The target is a MerR family transcriptional regulator from Clostridium sp., or possibly one domain of it. The site is a mix of helices, strands and loops, rich in lysine and arginine.

Target sequence: MYKIGEFSTLAKTTIKTLRYYEKEKLLIPAFVDDNGYRYYESIQLKELAKIISLRQIGLSIHEIKEVLEGKSLEDILMSRKEKVEEELTNCKYQLSKINYLLEGRDMLSLVIIV

The starting binder is an antibody Fv: VH: EVQLVESGGGLVQPGGSLRLSCAASGFTLSNFYMHWVRQAPGKGLEWVGWIDPEFGDTDYADSVKGRFTISADTSKNTAYLQMNSLRAEDTAVYYCARDGGPPDYWGQGTLVTVSS VL: DIQMTQSPSSLSASVGDRVTITCRASQDIRKYLAWYQQKPGKAPKLLIYSASTLQSGVPSRFSGSGSGTDFTLTISSLQPEDFATYYCQQDYSSPYTFGQGTKVEIK

The predicted pose of the binder on its target:
């Protein structure tokens, strides 16, 4: 087993990140002694690599928890894509309204809308 | 033996401020997350927030976010709850608790009364 | 936020009775549920953690079961000192919410 400091070095991450992942139930130490010192097993390096990869894709902690609980990564990515597409549509609509007002050059209307 | 002792409770007017202390003994504060939990008179338990004393990370319940600040001084083995902009609904007994998985050791609490 | 709902809100029972208290989470919290006992004027005391693991020093008449969303605390033979209010808490995701409590009164 590795102490948290050794494990963080092997995993190329920080002690702070590992404590946070424990708190969020993403990666729990294999053993915690009576004084609160954390120990990890080498098999957990693979587990952590999966979490890091999902974070790099941009998944939230909640979404990563769902993936680790057996929910389909494809389903979660499709749900996230749908939300991003909706946001994009809303932004395009807002941009159209702004461009319309700028083309009209009605400064009083611009003040009223703001 | 693990002990937590809260102090600093008292009577304060609405809009006022108060700082609570949680003195820890029998364990090293920086090795554990610390929680604050409150209980209004005759009511249930309400989680207030937590701190990682080693790194200073915190999180808070929405009801107190922006008004309360949790801090720790590891050299004194003590956690703190700074309460600002106090309201009548903040009247409660405030407990600190050590996180050994879930909160496993609790202090006896300190009463905060917010009243004109 | 994960809402925790306890049932019943209160109950009366006799010494020697088997008492069951339930706790339901609004979403899957796996096994990350704790049970606490609180007597009037005292701090809560941890009884059960990880849904079913008995805290050191807690009498074996206390037991916990469940996973996911539905959890149960059982007192196999109620004793006079078990008069108290019982709370569940999820420790899966911040904010770490409590149930509203169950008051156990001795008849």
């Amino acid at each position: 087993m590795y102490k948290i400091g050794e494990f963080s070095t092997l995993a190329k991450t920080t002690i702070k990140t590992l404590r946070y992942y424990e708190k969020e139930k993403l990666l729990i130490p294999a053993f915690v002694d009576d004084n609160g010192y954390r120990y990890y097993e080498s098999i957990q390096l693979k587990e952590l690599a999966k979490i890091i990869s999902l974070r790099q894709i941009g998944l939230s902690i909640h979404e990563i928890k769902e993936v680790l609980e057996g929910k389909s990564l494809e389903d979660i990515l499709m749900s996230r894509k749908e939300k991003v597409e909706e946001e994009l549509t809303n932004c395009k609509y807002q941009l159209s309204k702004i461009n319309y007002l700028l083309e009209g050059r009605d400064m009083l209307s611009l003040v009223i809308i703001v | 033996e693990v002990q937590l002792v809260e102090s600093g409770g008292g009577l304060v007017q609405p809009g006022g401020s108060l700082r609570l202390s949680c003195a820890a003994s029998g364990f090293t504060l920086s090795n554990f997350y610390m929680h604050w939990v409150r209980q209004a008179p005759g009511k249930g338990l309400e989680w207030v927030g937590w701190i990682d004393p080693e790194f200073g990370d915190t999180d808070y319940a929405d009801s107190v976010k922006g008004r309360f600040t949790i801090s720790a001084d590891t050299s004194k083995n003590t956690a703190y709850l700074q309460m600002n902009s106090l309201r009548a609904e903040d009247t409660a007994v405030y407990y600190c608790a050590r996180d050994g998985g879930p909160p496993d050791y609790w202090g006896q609490g300190t009463l905060v009364t917010v009243s004109s | 936020d994960i809402q925790m709902t306890q049932s019943p809100s209160s109950l009366s029972a006799s010494v020697g009775d088997r008492v069951t208290i339930t706790c339901r989470a609004s979403q899957d919290i796996r096994k990350y549920l704790a049970w606490y006992q609180q007597k009037p004027g005292k701090a809560p005391k941890l009884l059960i953690y990880s849904a079913s693991t008995l805290q050191s020093g807690v009498p074996s008449r206390f037991s916990g079961s469940g996973s996911g969303t539905d959890f149960t605390l059982t007192i196999s033979s109620l004793q006079p000192e078990d008069f108290a209010t019982y709370y569940c808490q999820q420790d899966y995701s911040s904010p770490y919410t409590f149930g509203q409590g169950t008051k156990v009164e001795i008849k």

All structures and binding outcomes here are computed, not measured. Binder residues carry HC (heavy chain) or LC (light chain), and unlabelled residues belong to the target. Numbering runs sequentially along each chain. Each mutant is built on and compared with the current lead, the best design so far.

Q: After HC N31D and HC D57N, is the binder predicted to attach better?

A: No, it is predicted to attach less well. In the current lead, HC Asn31 hydrogen-bonds to the Asn35 backbone and, through its own backbone, to Arg38. HC Asp57 forms a salt bridge with Lys16. The mutant has no reliable pose, but neutralizing that acid is a plausible cost.

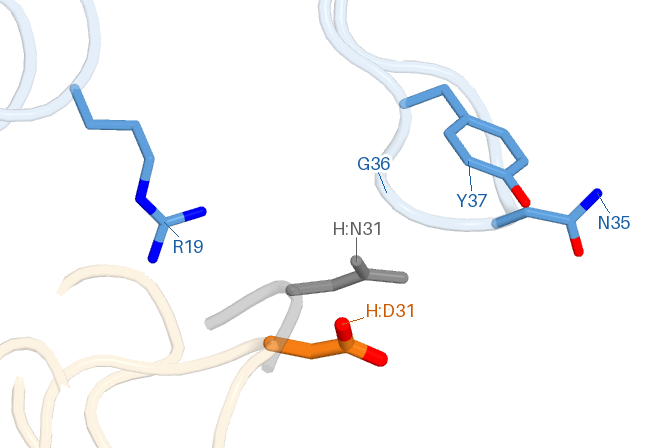
HC N31D beside Arg19, Asn35, Gly36 and Tyr37, with the old side chain gray, the new one orange and target residues blue. Here and below, any dashes link polar atoms that lie close in one sampled model; the text goes by what most predictions agree on, which may be fewer bonds.

Q: True or false: with HC D52T and LC D91K, the binder no longer binds as well as the current lead?

A: True; predicted binding is far worse. HC Asp52 in CDR-H2 pairs with Arg19, while the LC Asp91 backbone hydrogen-bonds to Lys25. The mutant cannot be placed confidently, but removing two acids and adding a lysine probably suits this basic surface poorly.

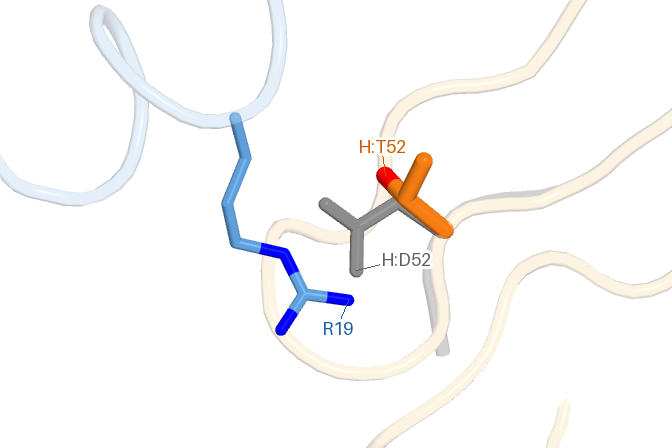
HC D52T near Arg19, with the mutant laid onto the current lead's pose.

Q: Which direction does affinity move with HC N31T and LC S93D?

A: Sharply downward, in the prediction. Branched threonine replaces the HC Asn31 amide that bonds to Asn35, and an acid replaces LC Ser93, which only grazes Lys65. With no dependable pose, the contacts do not explain so large a drop.

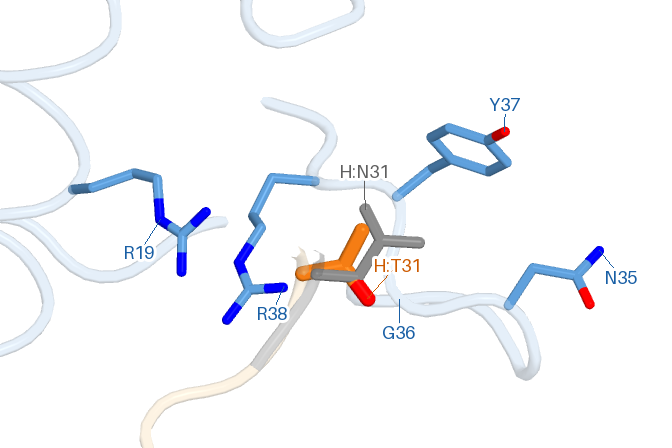
HC N31T with Arg19, Asn35, Gly36, Tyr37 and Arg38.

Q: True or false: the HC D57N, LC S94T mutant binds less tightly than the current lead?

A: True, it is modelled as binding less tightly, and its pose is uncertain. LC Ser94 has no steady contact to lose, so suspicion again falls on removing the charge that faces Lys16.

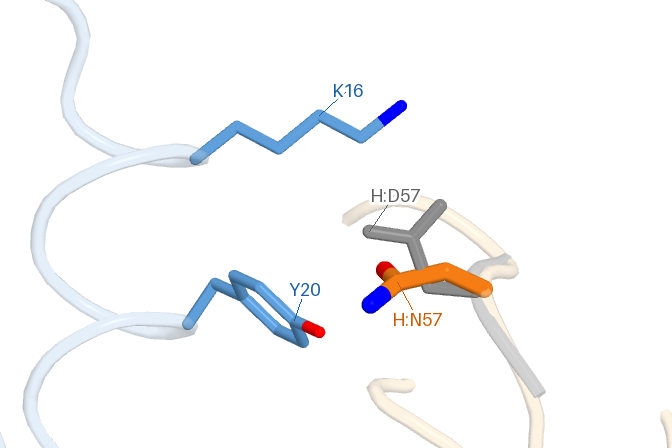
HC D57N with Lys16 and Tyr20.

Q: Would HC D52E with LC Y32F hurt the binder's grip?

A: Yes, binding is expected to weaken. Glutamate keeps the charge facing Arg19 but adds length, while phenylalanine strips the hydroxyl from a ring resting against Lys25 and Ile28. No clear pose emerges, and either conservative substitution could be responsible.

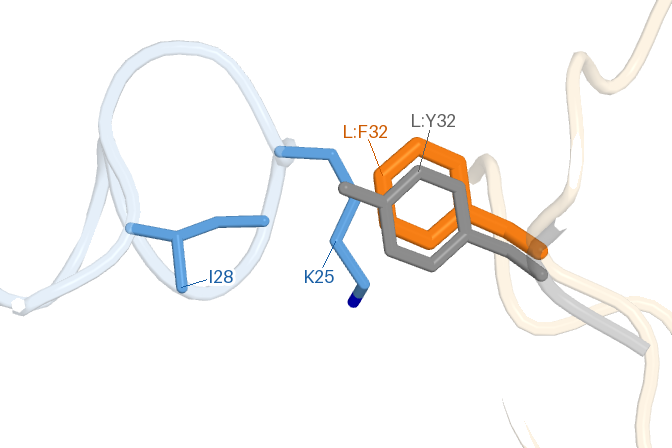
LC Y32F beside Lys25 and Ile28.

Q: Does HC D57E with HC P102A represent an improvement in binding?

A: Yes, a predicted improvement, and both substitutions enter the current lead. HC Glu57 keeps the Lys16 salt bridge and now also packs against that lysine, probably thanks to its extra methylene. HC position 102 makes no lasting contact as proline or alanine, though it might influence the shape of CDR-H3. Elsewhere, HC Tyr33 trades packing against Arg19 for packing and a hydrogen bond with Glu22.

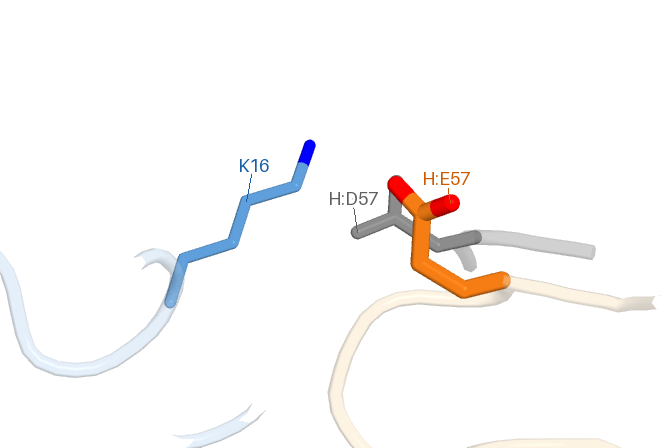
HC D57E beside Lys16.

Q: After HC N31Q and HC W50E, does the binder attach better than before?

A: No, the computed attachment is weaker. HC Gln31 reaches Tyr37 but loses the hydrogen bond to Asn35. HC Glu50 replaces tryptophan's packing against Lys23 with a salt bridge. Further salt bridges appear, while HC Ser30 lets go of Arg19 and HC Tyr33 of Glu22. Exposed charge pairs compete with water and may not repay those losses.

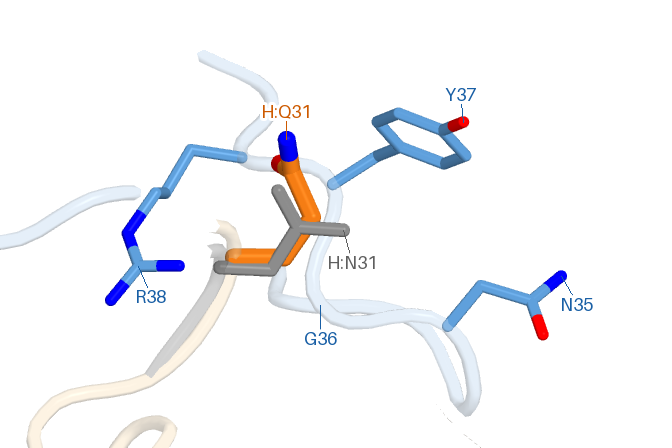
HC N31Q with Asn35, Gly36, Tyr37 and Arg38.

Q: True or false: with HC A102P and LC Y96L, binding falls short of the current lead's?

A: True, by a large predicted margin. LC Tyr96 lies against Lys23 and hydrogen-bonds to its backbone; leucine does neither. The restored proline still has no steady contact. HC Tyr33 also loses its bonds to Arg19 and Glu22, and new bonds to Lys25 apparently cannot compensate.

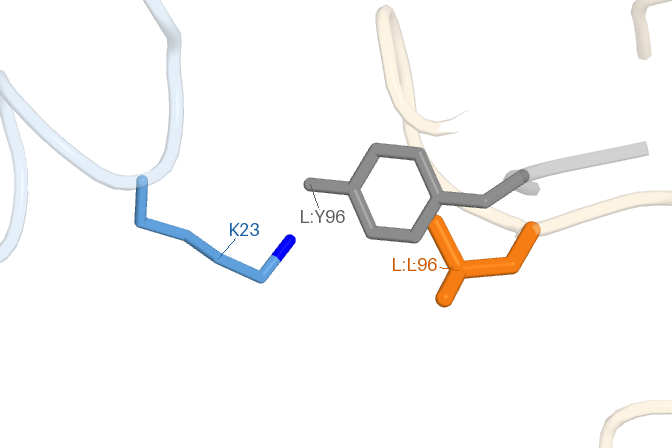
LC Y96L beside Lys23.

Q: Which way does affinity move with HC Y33S and LC Y32S?

A: Predicted affinity moves steeply downward. HC Tyr33 hydrogen-bonds to Glu22 and the Arg19 backbone while pressing against Glu22 and Lys23, and LC Tyr32 leans on Lys25. Serine is probably too small to stand in for these rings, though no trustworthy pose confirms it.

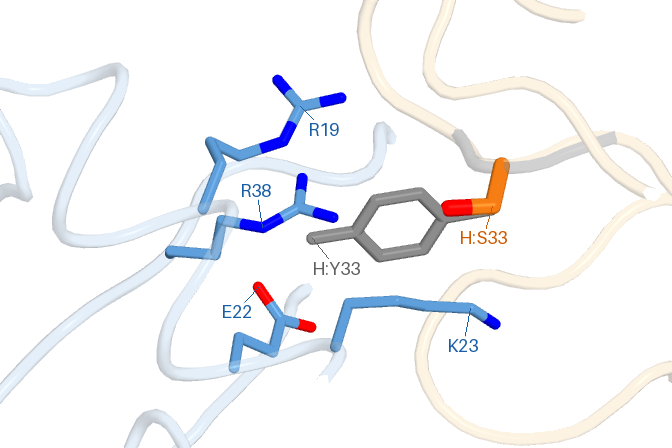
HC Y33S with Arg19, Glu22, Lys23 and Arg38, the mutant overlaid on the current lead's pose.

Q: True or false: the HC F32Y, LC T53K mutant binds less tightly than the current lead?

A: True, modelled binding is looser. HC Tyr32 keeps phenylalanine's packing against Asn35 and Gly36 and adds hydrogen bonds to the Asp34 and Gly36 backbones. LC position 53 has no stable contact either way. HC Phe55 slips off Arg19, but the contacts do not clearly explain the decline.

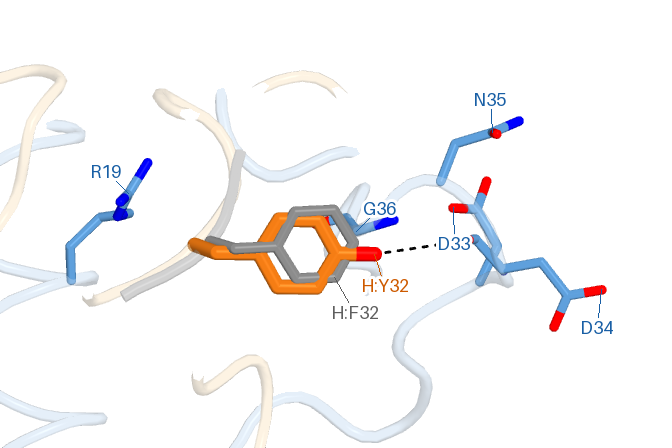
HC F32Y with Arg19, Asp33, Asp34, Asn35 and Gly36.

Q: Would HC G100I with LC D28S hurt the binder's grip?

A: No, it is predicted to improve, and this mutant becomes the current lead. HC Gly100 in CDR-H3 only brushes Glu22 and Val32, whereas isoleucine settles against the hydrophobic Val32. LC Asp28 sits near the similarly charged Glu69, while serine is neutral and makes no steady contact. Better packing and relieved repulsion may both contribute.

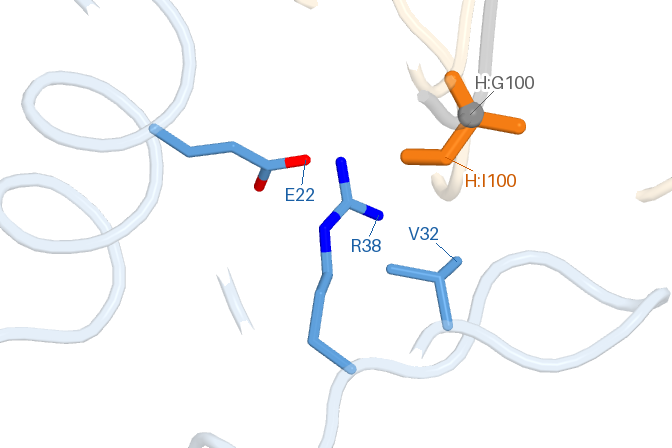
HC G100I with Glu22, Val32 and Arg38.

Q: Is HC Y33F with HC F55W an improvement in binding?

A: No, a predicted regression. HC Phe33 still rests against Glu22 and Lys23, but without the hydroxyl it loses the hydrogen bonds to Arg19 and Glu22. The bulkier HC Trp55 keeps Ile15 and Lys16 but gives up Arg19. Either loss could matter.

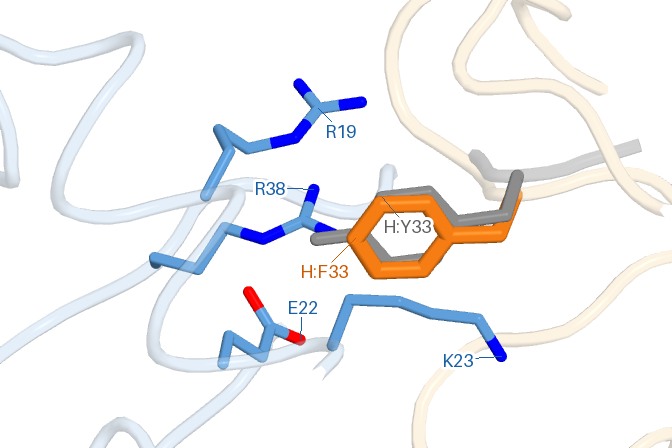
HC Y33F with Arg19, Glu22, Lys23 and Arg38.

Q: After HC G101I and LC Y92D, does the binder attach better?

A: Yes, it is computed to attach better, and both substitutions join the current lead. LC Tyr92 packs against Lys25 and Lys65 and hydrogen-bonds to Glu69. Aspartate exchanges these contacts for a Lys65 salt bridge, keeping the backbone hydrogen bond to that lysine. Nearby, LC Ser28 now bonds to Glu69, and LC Arg30 to the Glu24 and Lys25 backbones. HC Ile101 merely skims Lys25, where glycine had no steady contact, so the light chain seems the likelier source of the gain.

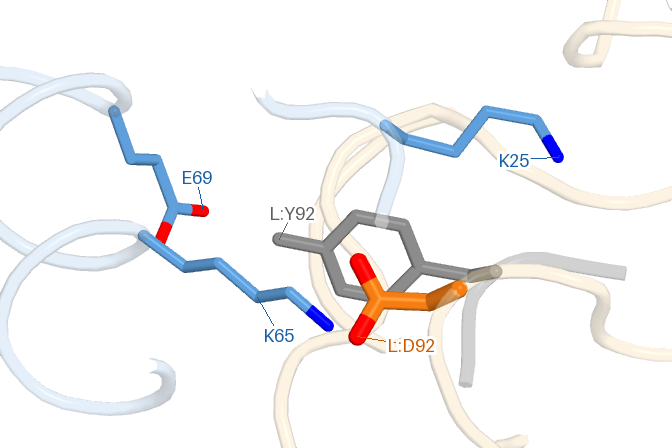
LC Y92D with Lys25, Lys65 and Glu69.

Q: True or false: with HC D52V and LC D92L, the binder no longer matches the current lead's binding?

A: True; it is expected to bind far less well. Their salt bridges to Arg19 and Lys65 give way to glancing contacts. HC Glu54 picks up Arg19 and HC Glu57 picks up Lys23, but packing at Ile15 and Lys16 suffers. Hydrophobic side chains seem poor replacements for these acids.

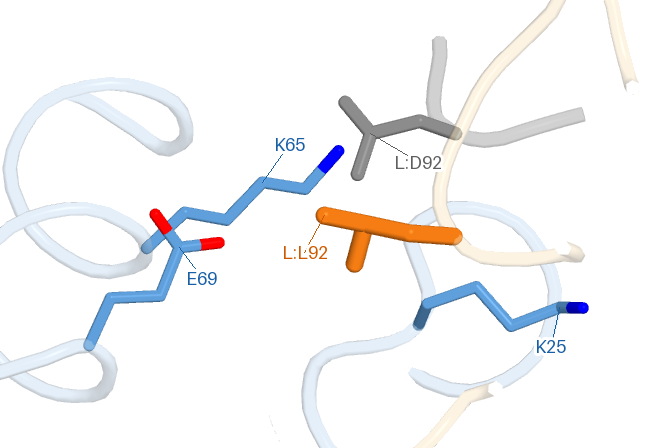
LC D92L with Lys25, Lys65 and Glu69.

Q: Which direction does affinity take with HC F32Y and LC Y96L?

A: Far downward, by prediction, with no convincing pose. The ring against Asn35 and Gly36 gains a hydroxyl, and the LC ring against Lys23 disappears. Both mutants containing LC Y96L fall heavily, which points to that ring without isolating it.

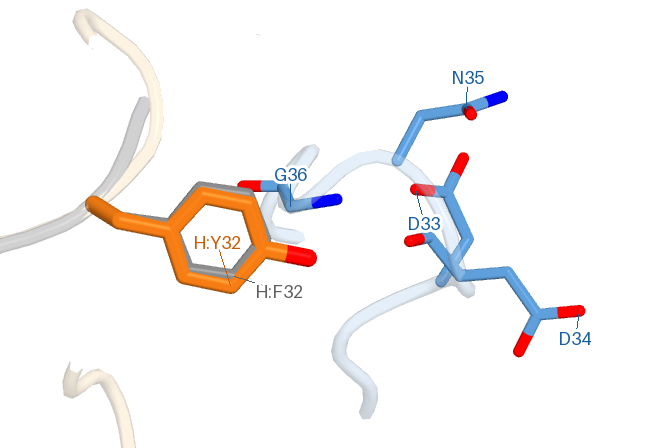
HC F32Y with Asp33, Asp34, Asn35 and Gly36, the mutant overlaid on the current lead's pose.

The best design overall carries HC D57E, G100I, G101I and P102A, plus LC D28S and Y92D. It is predicted to bind far better than the start, with a confidently modelled interface.

Final design: VH: EVQLVESGGGLVQPGGSLRLSCAASGFTLSNFYMHWVRQAPGKGLEWVGWIDPEFGETDYADSVKGRFTISADTSKNTAYLQMNSLRAEDTAVYYCARDIIAPDYWGQGTLVTVSS VL: DIQMTQSPSSLSASVGDRVTITCRASQSIRKYLAWYQQKPGKAPKLLIYSASTLQSGVPSRFSGSGSGTDFTLTISSLQPEDFATYYCQQDDSSPYTFGQGTKVEIK

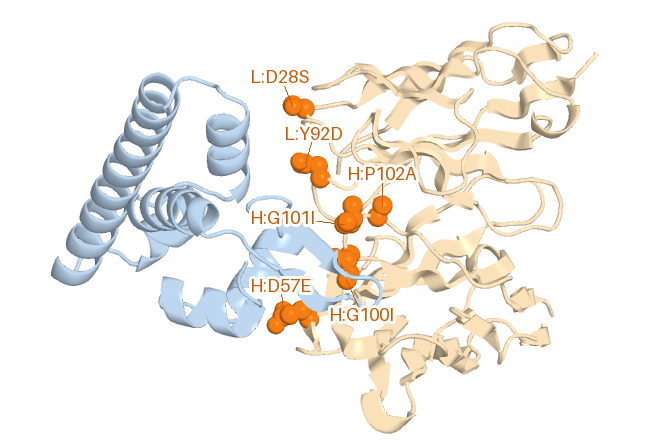
The final complex, with the target pale blue, the binder pale orange and side chains that differ from the start as orange spheres.

So what does this target want? Substitutions come in pairs here, so individual credit is inferred, but the predictions favor well-placed acids: HC Asp52 for Arg19, the longer HC Glu57 for Lys16 and LC Asp92 for Lys65, alongside the unchanged HC Asp99 at Lys23. They favor aromatic rings around Lys23, from HC Tyr33, HC Trp50 and LC Tyr96, with the HC Tyr33 hydroxyl intact. HC Phe55 covers Ile15, Lys16 and Arg19, LC Tyr32 meets Lys25, HC Asn31 and HC Phe32 fit Asn35 and Gly36, and HC Ile100 gives Val32 a hydrophobic partner.

The predictions argue against neutralizing the paired acids, shrinking the rings or leaving an acid at LC position 28 near Glu69. Extra hydrogen bonds or salt bridges are no guarantee of a predicted gain when existing contacts are lost along the way.